# Mutating a nanobody against a histidine kinase/HSP90-like ATPase domain-containing protein

Target, from a Thermoleophilaceae bacterium (possibly one domain of the protein): MPPDARPEARREASPSVALEVPAGAEFEPLVRLVLGGVGARAEMALEDLDDLQLAVERLLAEAASDGRTRLTCDVRPGSVRTRVGPLRADVIATALQGDEPPPEELGLRRVLETVVDSFGVEPDADRVDDNVVVVLEKRVRDA

Starting nanobody: DVQLQASGGGSVQAGGSLRLSCVASQNISSFLFMGWYRQVPGSQRERVALINHGNIEYAGSVEGRFTISRDNAKNSIYLQMNNLKPEDSAVYYCRALYKRLYWGQGTQVTVSS

This is the structural model for those sequences.
């Protein structure tokens, strides 16, 4: 899909990039590489890309479910929306609603609040199970 | 533990309306999402409507006919079901994510031709 279907101010569809890999630390470099490509396509500043990568890596490290990891990135006007899952619902809920750790220790909630502009939790669209998907919104600054 | 109590099911003729309610045993402002699901015997539960941080989603088969809403003061969500069709007949369940995933008891909706 072309990224821009012109006229200059109009877009018909945002491109979407999806990655599905087996769960596990050995596939983290591939996740990083895909996010790097998305960031380049969205013209993200390097600091913003690093923030997005940190958010995704923390989610996967703390809450990835057994089996597969799915990452979907949607480059939107002025932002990148990233869906990360399947993630264990109980781990995500505990991390996002539990007591905050001491300031020198960054828990998942504080990391997400610091490095992305907003986030939300959705049930897995494909399955009715004990997994969720975390949706991250990272804005892309105007040049 | 969170308890979710769904009510408002019943029998109506096609074209009729029903309003389902789901009351939580505690404050829902901290829930990560809530929603309505339904199940026809022999099938898996399917999502009907979802509400989370500012977003509402509907299954395509009910969009335009069903409306989910939330009342934090009453610790409740609702599903207004208009223009009901026989294929909407199912057991409807409330679902929430707080510290873990919770299901409410089902409430039966039956739509006759």
């Amino acid at each position: 899909m072309p990224p821009d279907a012109r006229p200059e101010a109009r877009r018909e569809a945002s491109p979407s990039v999806a990655l599905e890999v087996p769960a596990g630390a050995e596939f983290e470099p591939l996740v990083r590489l895909v996010l790097g490509g998305v960031g380049a396509r969205a013209e993200m500043a390097l600091e913003d890309l690093d923030d997005l990568q940190l958010a995704v890596e923390r989610l996967l490290a703390e809450a990835a479910s057994d089996g597969r990891t799915r990452l979907t990135c949607d480059v939107r006007p002025g932002s990148v929306r990233t869906r990360v899952g399947p993630l264990r619902a109980d781990v995500i809920a505990t991390a996002l609603q539990g007591d905050e750790p001491p300031p020198e220790e960054l828990g998942l909630r504080r990391v997400l609040e610091t490095v992305v502009d907003s986030f939300g939790v959705e049930p897995d669209a494909d399955r009715v199970d004990d997994n969720v998907v975390v949706v991250l919104e990272k804005r892309v600054r105007d040049a | 533990d969170v308890q979710l109590q769904a009510s408002g099911g019943g029998s109506v003729q096609a074209g009729g309306s029903l309003r389902l309610s789901c009351v939580a045993s505690q404050n829902i402002s901290s829930f990560l999402f809530m929603g309505w699901y339904r199940q026809v015997p022999g099938s898996q539960r399917e999502r009907v409507a979802l509400i989370n941080h500012g977003n509402i989603e509907y299954a395509g088969s009910v969009e335009g006919r069903f409306t989910i809403s939330r009342d934090n003061a009453k610790n409740s969500i609702y599903l207004q079901m208009n223009n009901l069709k026989p294929e909407d007949s199912a057991v409807y369940y409330c679902r929430a994510l707080y510290k873990r995933l919770y299901w409410g008891q089902g409430t039966q909706v039956t739509v006759s031709s």

The site spans a target helix (A89, A93, L96, then loop residue Q97), a strand from S118 to P123, nearby strand residues R81, R83 and V135, and an acidic loop holding D129 and D130. Numbering is sequential along each chain, and all mutations are in the binder. Structures and binding effects here, however plausible, are computed rather than measured. Each candidate is compared with the reference, the best design so far.

## Candidate 1: L97A and K99L

This variant is predicted to bind far worse. In CDR3, L97 rests on target A93, while K99 grazes the helix region. The mutant cannot be placed reliably, so contacts cannot apportion the loss.

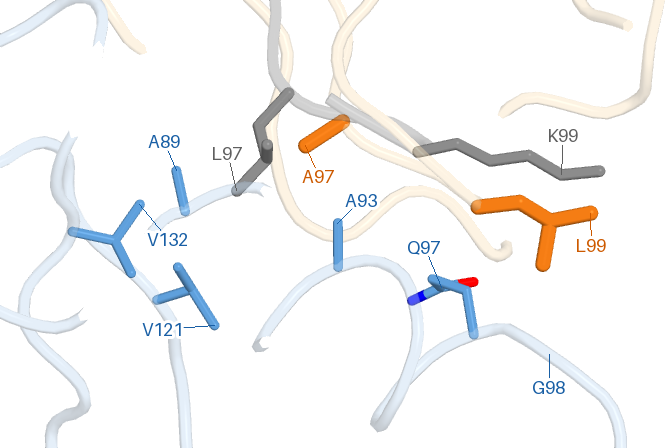
L97A and K99L near target A93 and Q97, with old side chains gray, new ones orange and target residues blue. These views use one predicted model apiece and draw its polar contacts as dashes; the text follows the consensus of the predictions, so the two can differ.

## Candidate 2: K99L and L101N

Predicted outcome: a large loss of affinity. Asparagine replaces a leucine lying against target A89 and D130, and again no dependable pose emerges. K99L is common to both losses but is not isolated.

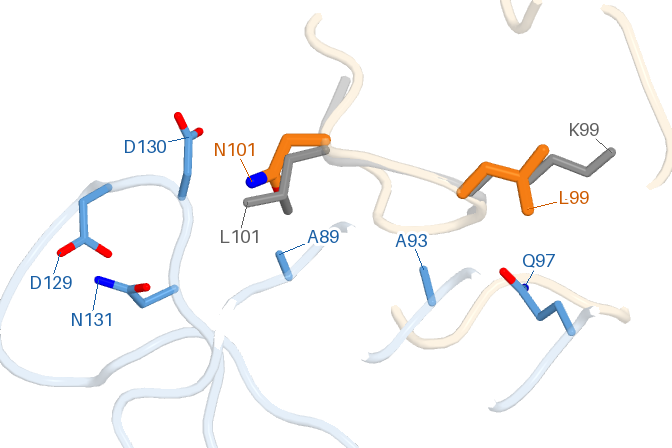
K99L and L101N, overlaid on the earlier pose, near target A89, A93 and D130.

## Candidate 3: K99P

According to the model, K99P likely diminishes binding greatly, leaving the pose uncertain. Since K99 only skims target D90, A93 and Q97, proline may act by restricting the CDR3 backbone.

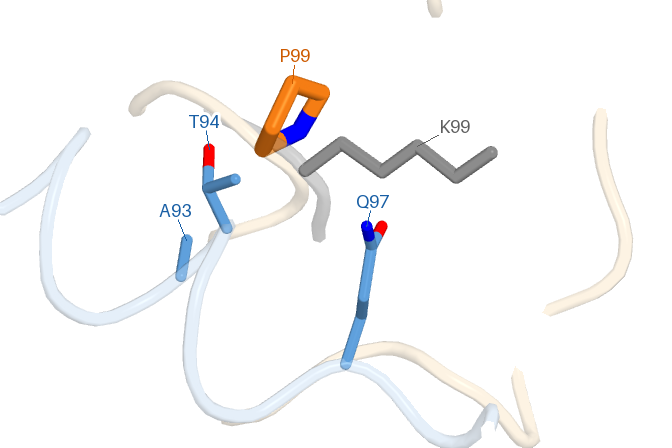
K99P near target A93, T94 and Q97.

## Candidate 4: K99R

When K99R is modeled, the complex is essentially unaffected. Arginine keeps the charge and the glancing contacts, also brushing target T94. The starting design remains the reference.

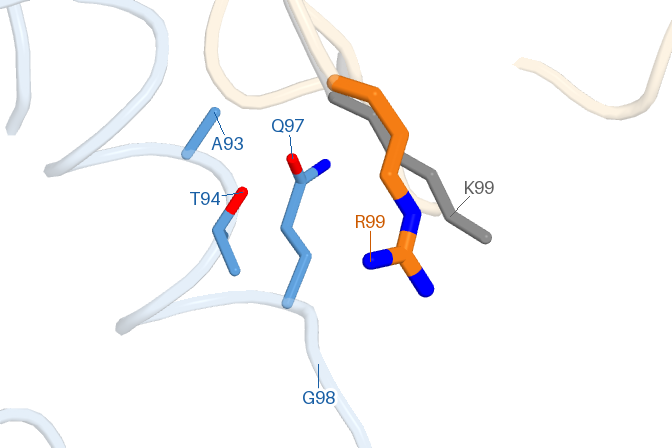
K99R near target A93, T94 and Q97.

## Candidate 5: G54L

When G54L enters the reference, predicted binding improves. Glycine at this CDR2 position makes no lasting contact, whereas leucine lies against target F119, G120 and V135, probably burying nonpolar surface. Binder L32 also gains target L96, while binder L101 leaves target D130. G54L is carried forward.

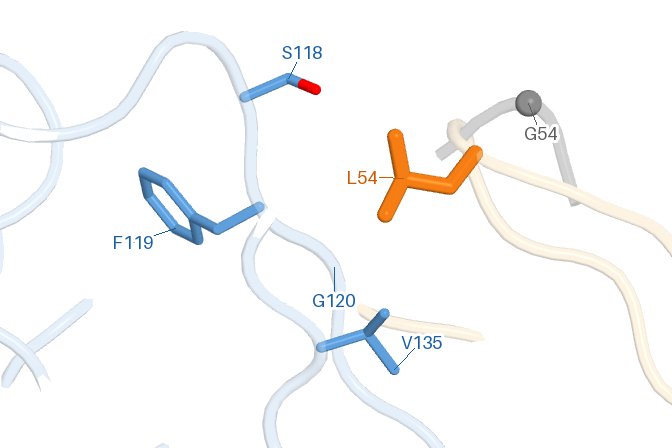
G54L, with the old binder overlaid on the new pose, near target F119, G120 and V135.

## Candidate 6: R95E and Y98F

This variant is predicted to bind worse. R95 hydrogen-bonds to the backbone of target D129; glutamate disengages, perhaps repelled by the acidic loop. F98 stays on target Q97 and adds a backbone hydrogen bond, but binder S30 loses its own to that residue, and binder L54 loses some packing.

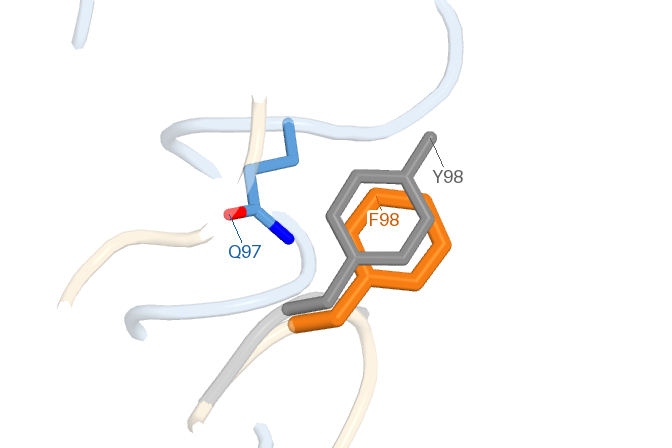
Y98F beside target Q97.

## Candidate 7: Y98T

Predicted outcome: loss of affinity. Tyrosine leans on target Q97, which the shorter threonine hardly reaches. A new backbone hydrogen bond from binder K99 to Q97 apparently cannot replace the ring.

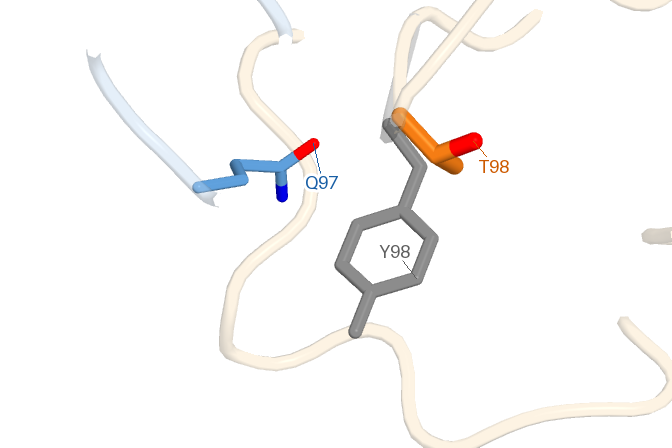
Y98T beside target Q97.

## Candidate 8: H53Q and L54Y

According to the model, this pair likely diminishes binding. Neither H53 nor Q53 engages the target. Y54 keeps target F119 and G120, adds S118 and hydrogen-bonds to E137, but gives up V135, which may matter more.

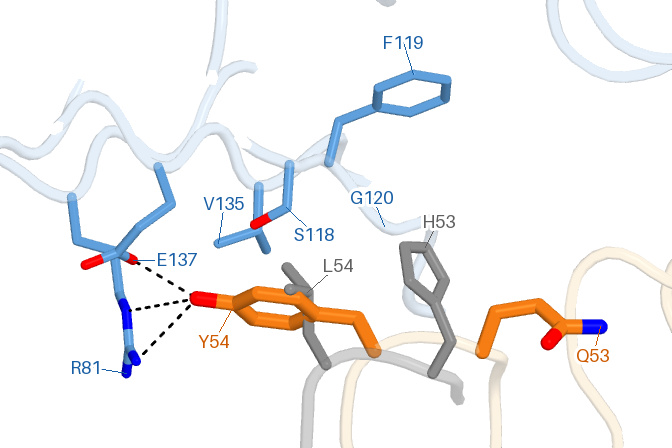
H53Q and L54Y near target F119, V135 and E137.

## Candidate 9: L54Q and L101D

When this pair is modeled, the complex is strongly destabilized. Q54 trades packing against target V135 for hydrogen bonds to S118 and the G120 and V135 backbones. D101 loses target A89, and binder R95 releases target D129. Lost nonpolar contact and added negative charge near the acidic loop could both contribute.

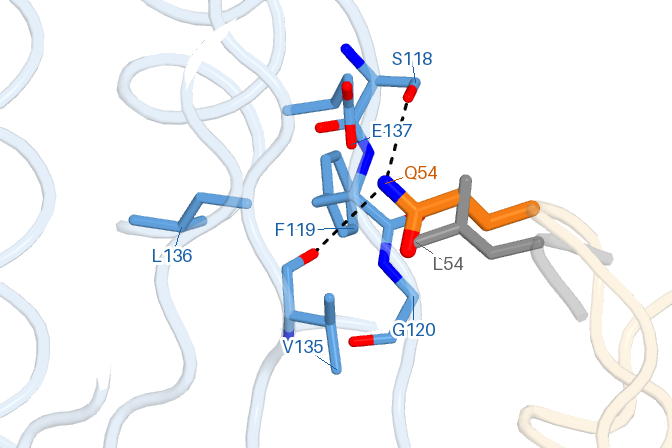
L54Q near target S118, G120 and V135.

## Candidate 10: N55E and L101Y

When these mutations enter the reference, predicted binding declines. Unlike the peripheral N55, E55 forms salt bridges with target R81 and R83, though close to acidic E122. Y101 keeps target A89, adds D130 and V132, and hydrogen-bonds to the N131 backbone. These mostly favorable-looking contacts do not explain the decline.

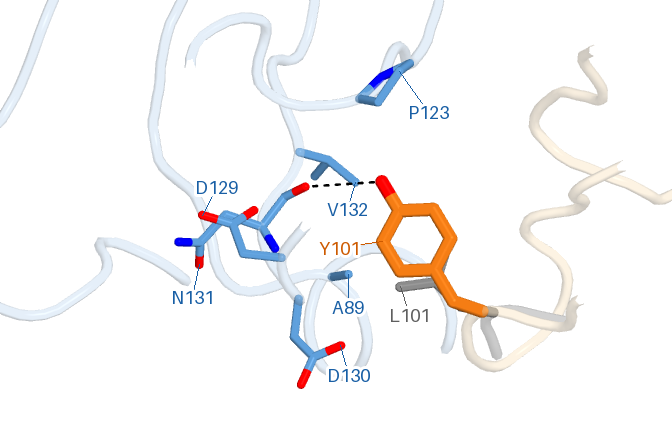
L101Y near target A89, D130, N131 and V132.

## Candidate 11: H53L and L101R

This variant is predicted to bind far worse. L53 merely brushes target F119. R101 leaves target A89 for a salt bridge with D130 and a hydrogen bond to the D129 backbone. The pose moves, and binder R95 switches from target D129 to V128, suggesting that the charge pairing disturbs the fit.

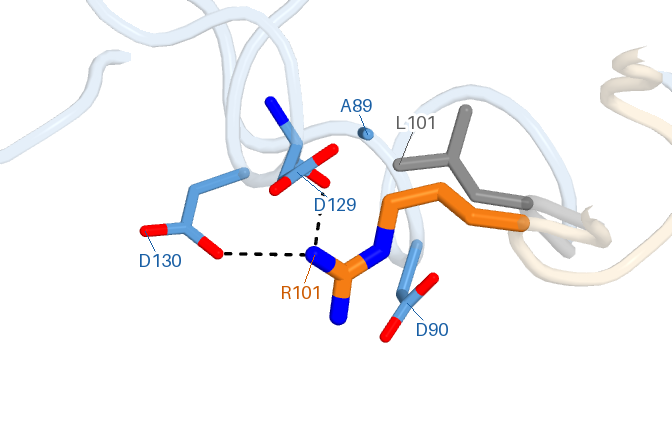
L101R near target A89, D129 and D130.

## Candidate 12: L32M and N55R

Predicted outcome: loss of affinity. In CDR1, M32 keeps target L96, Q97 and V121 but loses A93. R55 pairs with target E122 while approaching positive R81 and R83, and binder E57 loses its salt bridge to R83. This mixed patch may suit neither charge at position 55, though neither is tested alone.

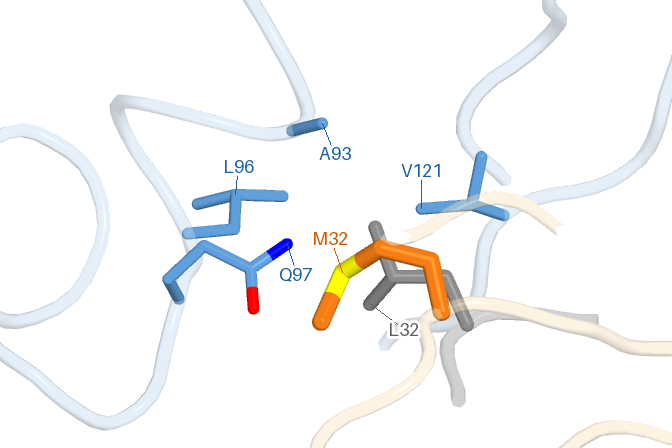
L32M near target A93, L96, Q97 and V121.

## Candidate 13: N55G and E57Q

According to the model, this pair likely enhances binding. G55 drops asparagine's faint contacts. E57 bridges to target R83 but sits near E122; neutral Q57 hydrogen-bonds to E122 instead, plausibly relieving repulsion. The pose adjusts, and binder L101 regains target D130. Both mutations join the reference.

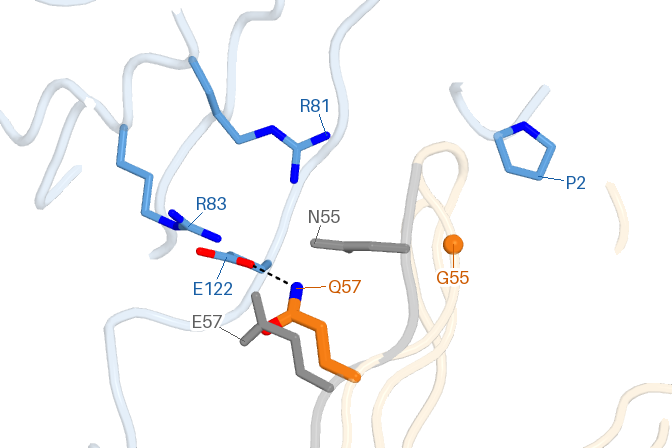
N55G and E57Q near target R81, R83 and E122.

## Candidate 14: F33M and Q57E

When this pair is modeled, stability is about unchanged. F33 covers target V121, E122 and P123; methionine keeps only P123. E57 again nears target E122 but bridges to R81. Gains elsewhere, including a salt bridge from binder R47 to target E122, may offset the losses. Neither mutation is kept.

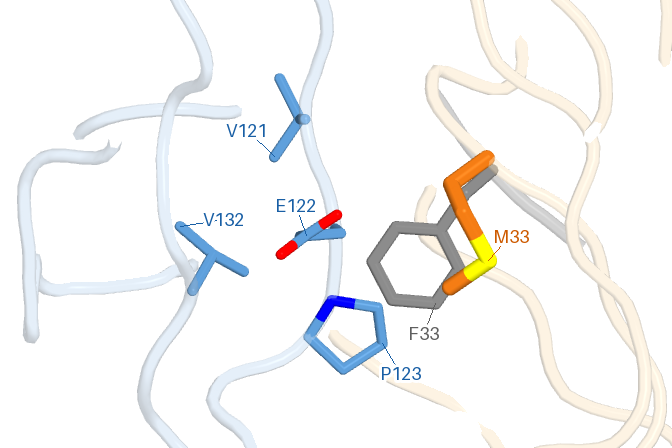
F33M near target V121, E122 and P123.

## Candidate 15: H53S and K99D

When these mutations enter the reference, predicted binding improves. H53 only grazes target F119, while the smaller serine hydrogen-bonds to its backbone. D99, like lysine, just skims target D90 and A93. The new bond is a plausible cause, but the effects are not separated. Both are carried forward.

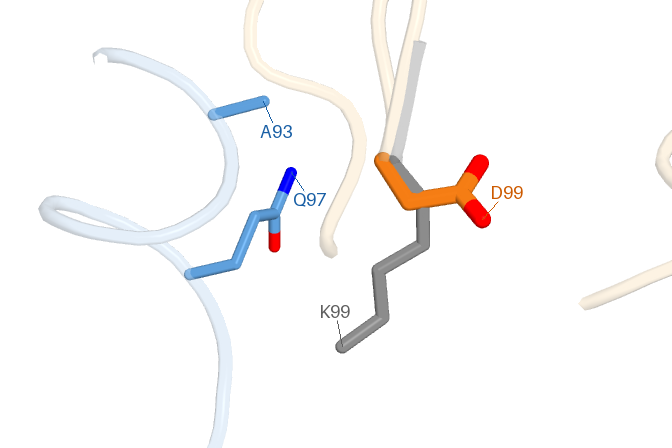
K99D near target A93 and Q97.

## Candidate 16: F31N and Q57N

This variant is predicted to bind worse. F31 scarcely meets target Q97, whereas N31 contacts target F119 and forms a backbone hydrogen bond with V121. The shorter N57, however, loses the bond to target E122, which may outweigh those gains.

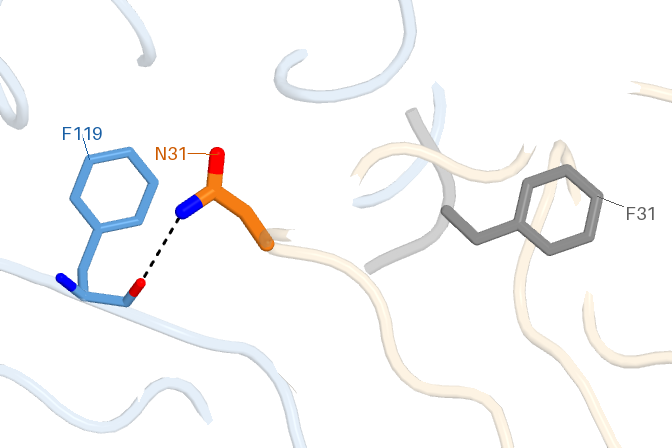
F31N, with the old binder overlaid on the new pose, near target F119.

## Candidate 17: L32Y and R100K

Predicted outcome: little change in affinity. Y32 retains leucine's contacts and hydrogen-bonds to the backbone of target Q97, but binder S30 loses its bond there and binder Y98 its packing, perhaps an even trade. Position 100 stays peripheral. The reference stands.

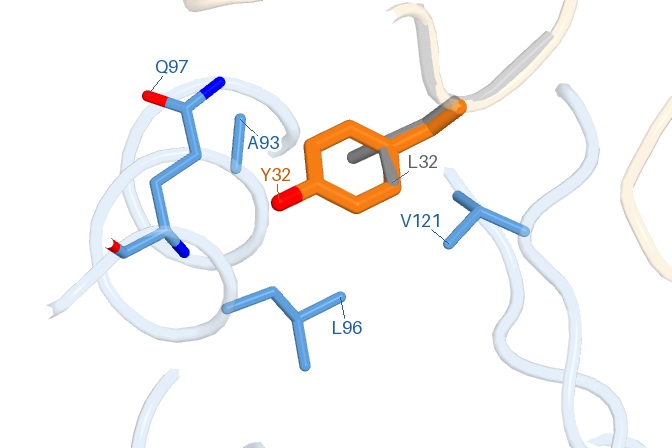
L32Y near target A93, L96, Q97 and V121.

## Candidate 18: L54D

According to the model, L54D likely diminishes binding. Leucine covers target S118, F119, G120 and V135; aspartate hardly reaches them. A short, charged side chain seems ill suited to this largely nonpolar patch.

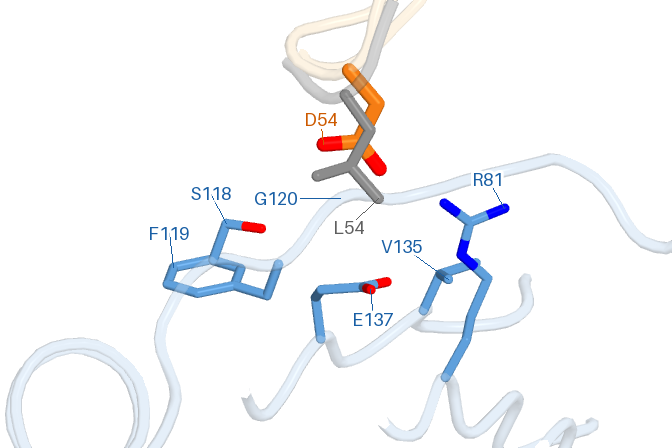
L54D near target S118, F119, G120 and V135.

## The final design

Candidate 15 is the best overall. It carries H53S, G54L, N55G, E57Q and K99D, and is predicted to bind far better than the start, with a confidently modeled interface.

Final sequence: DVQLQASGGGSVQAGGSLRLSCVASQNISSFLFMGWYRQVPGSQRERVALINSLGIQYAGSVEGRFTISRDNAKNSIYLQMNNLKPEDSAVYYCRALYDRLYWGQGTQVTVSS

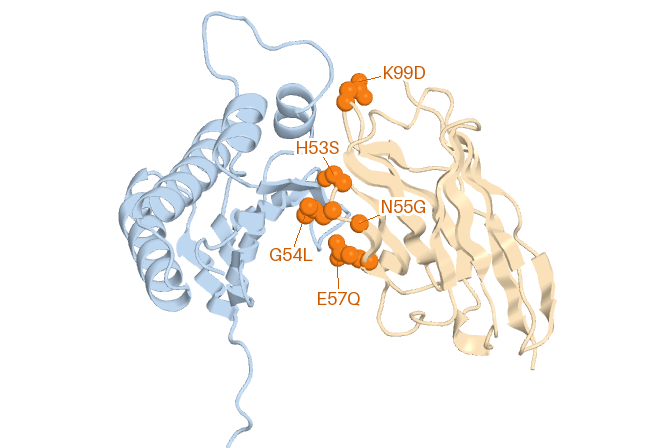
The final complex, with the target pale blue, the binder pale orange and mutated side chains as orange spheres.

## What this target wants

Along the target strands, the predictions favor an aliphatic side chain at binder position 54, against F119, G120 and V135; leucine there is the only gain traced to a single mutation. As parts of pairs, they favor small or neutral CDR2 neighbors: S53 bonding to the target F119 backbone, G55, and Q57 reaching target E122.

Nonpolar and aromatic binder residues carry much of the rest: L32 between helix and strand, F33, L50 and L97 along target V121 to P123, Y98 on target Q97, and L101 on target A89 and D130. Binder S30 and N52 add hydrogen bonds to target Q97 and V121, respectively.

The predictions disfavor aspartate at binder position 54, threonine at 98 and proline at 99. Every candidate that replaces L101, charges position 55 or reverses the charge of R95 also fares worse, though each carries a second mutation. Extra salt bridges and hydrogen bonds do not reliably improve predicted binding, especially when existing packing is lost.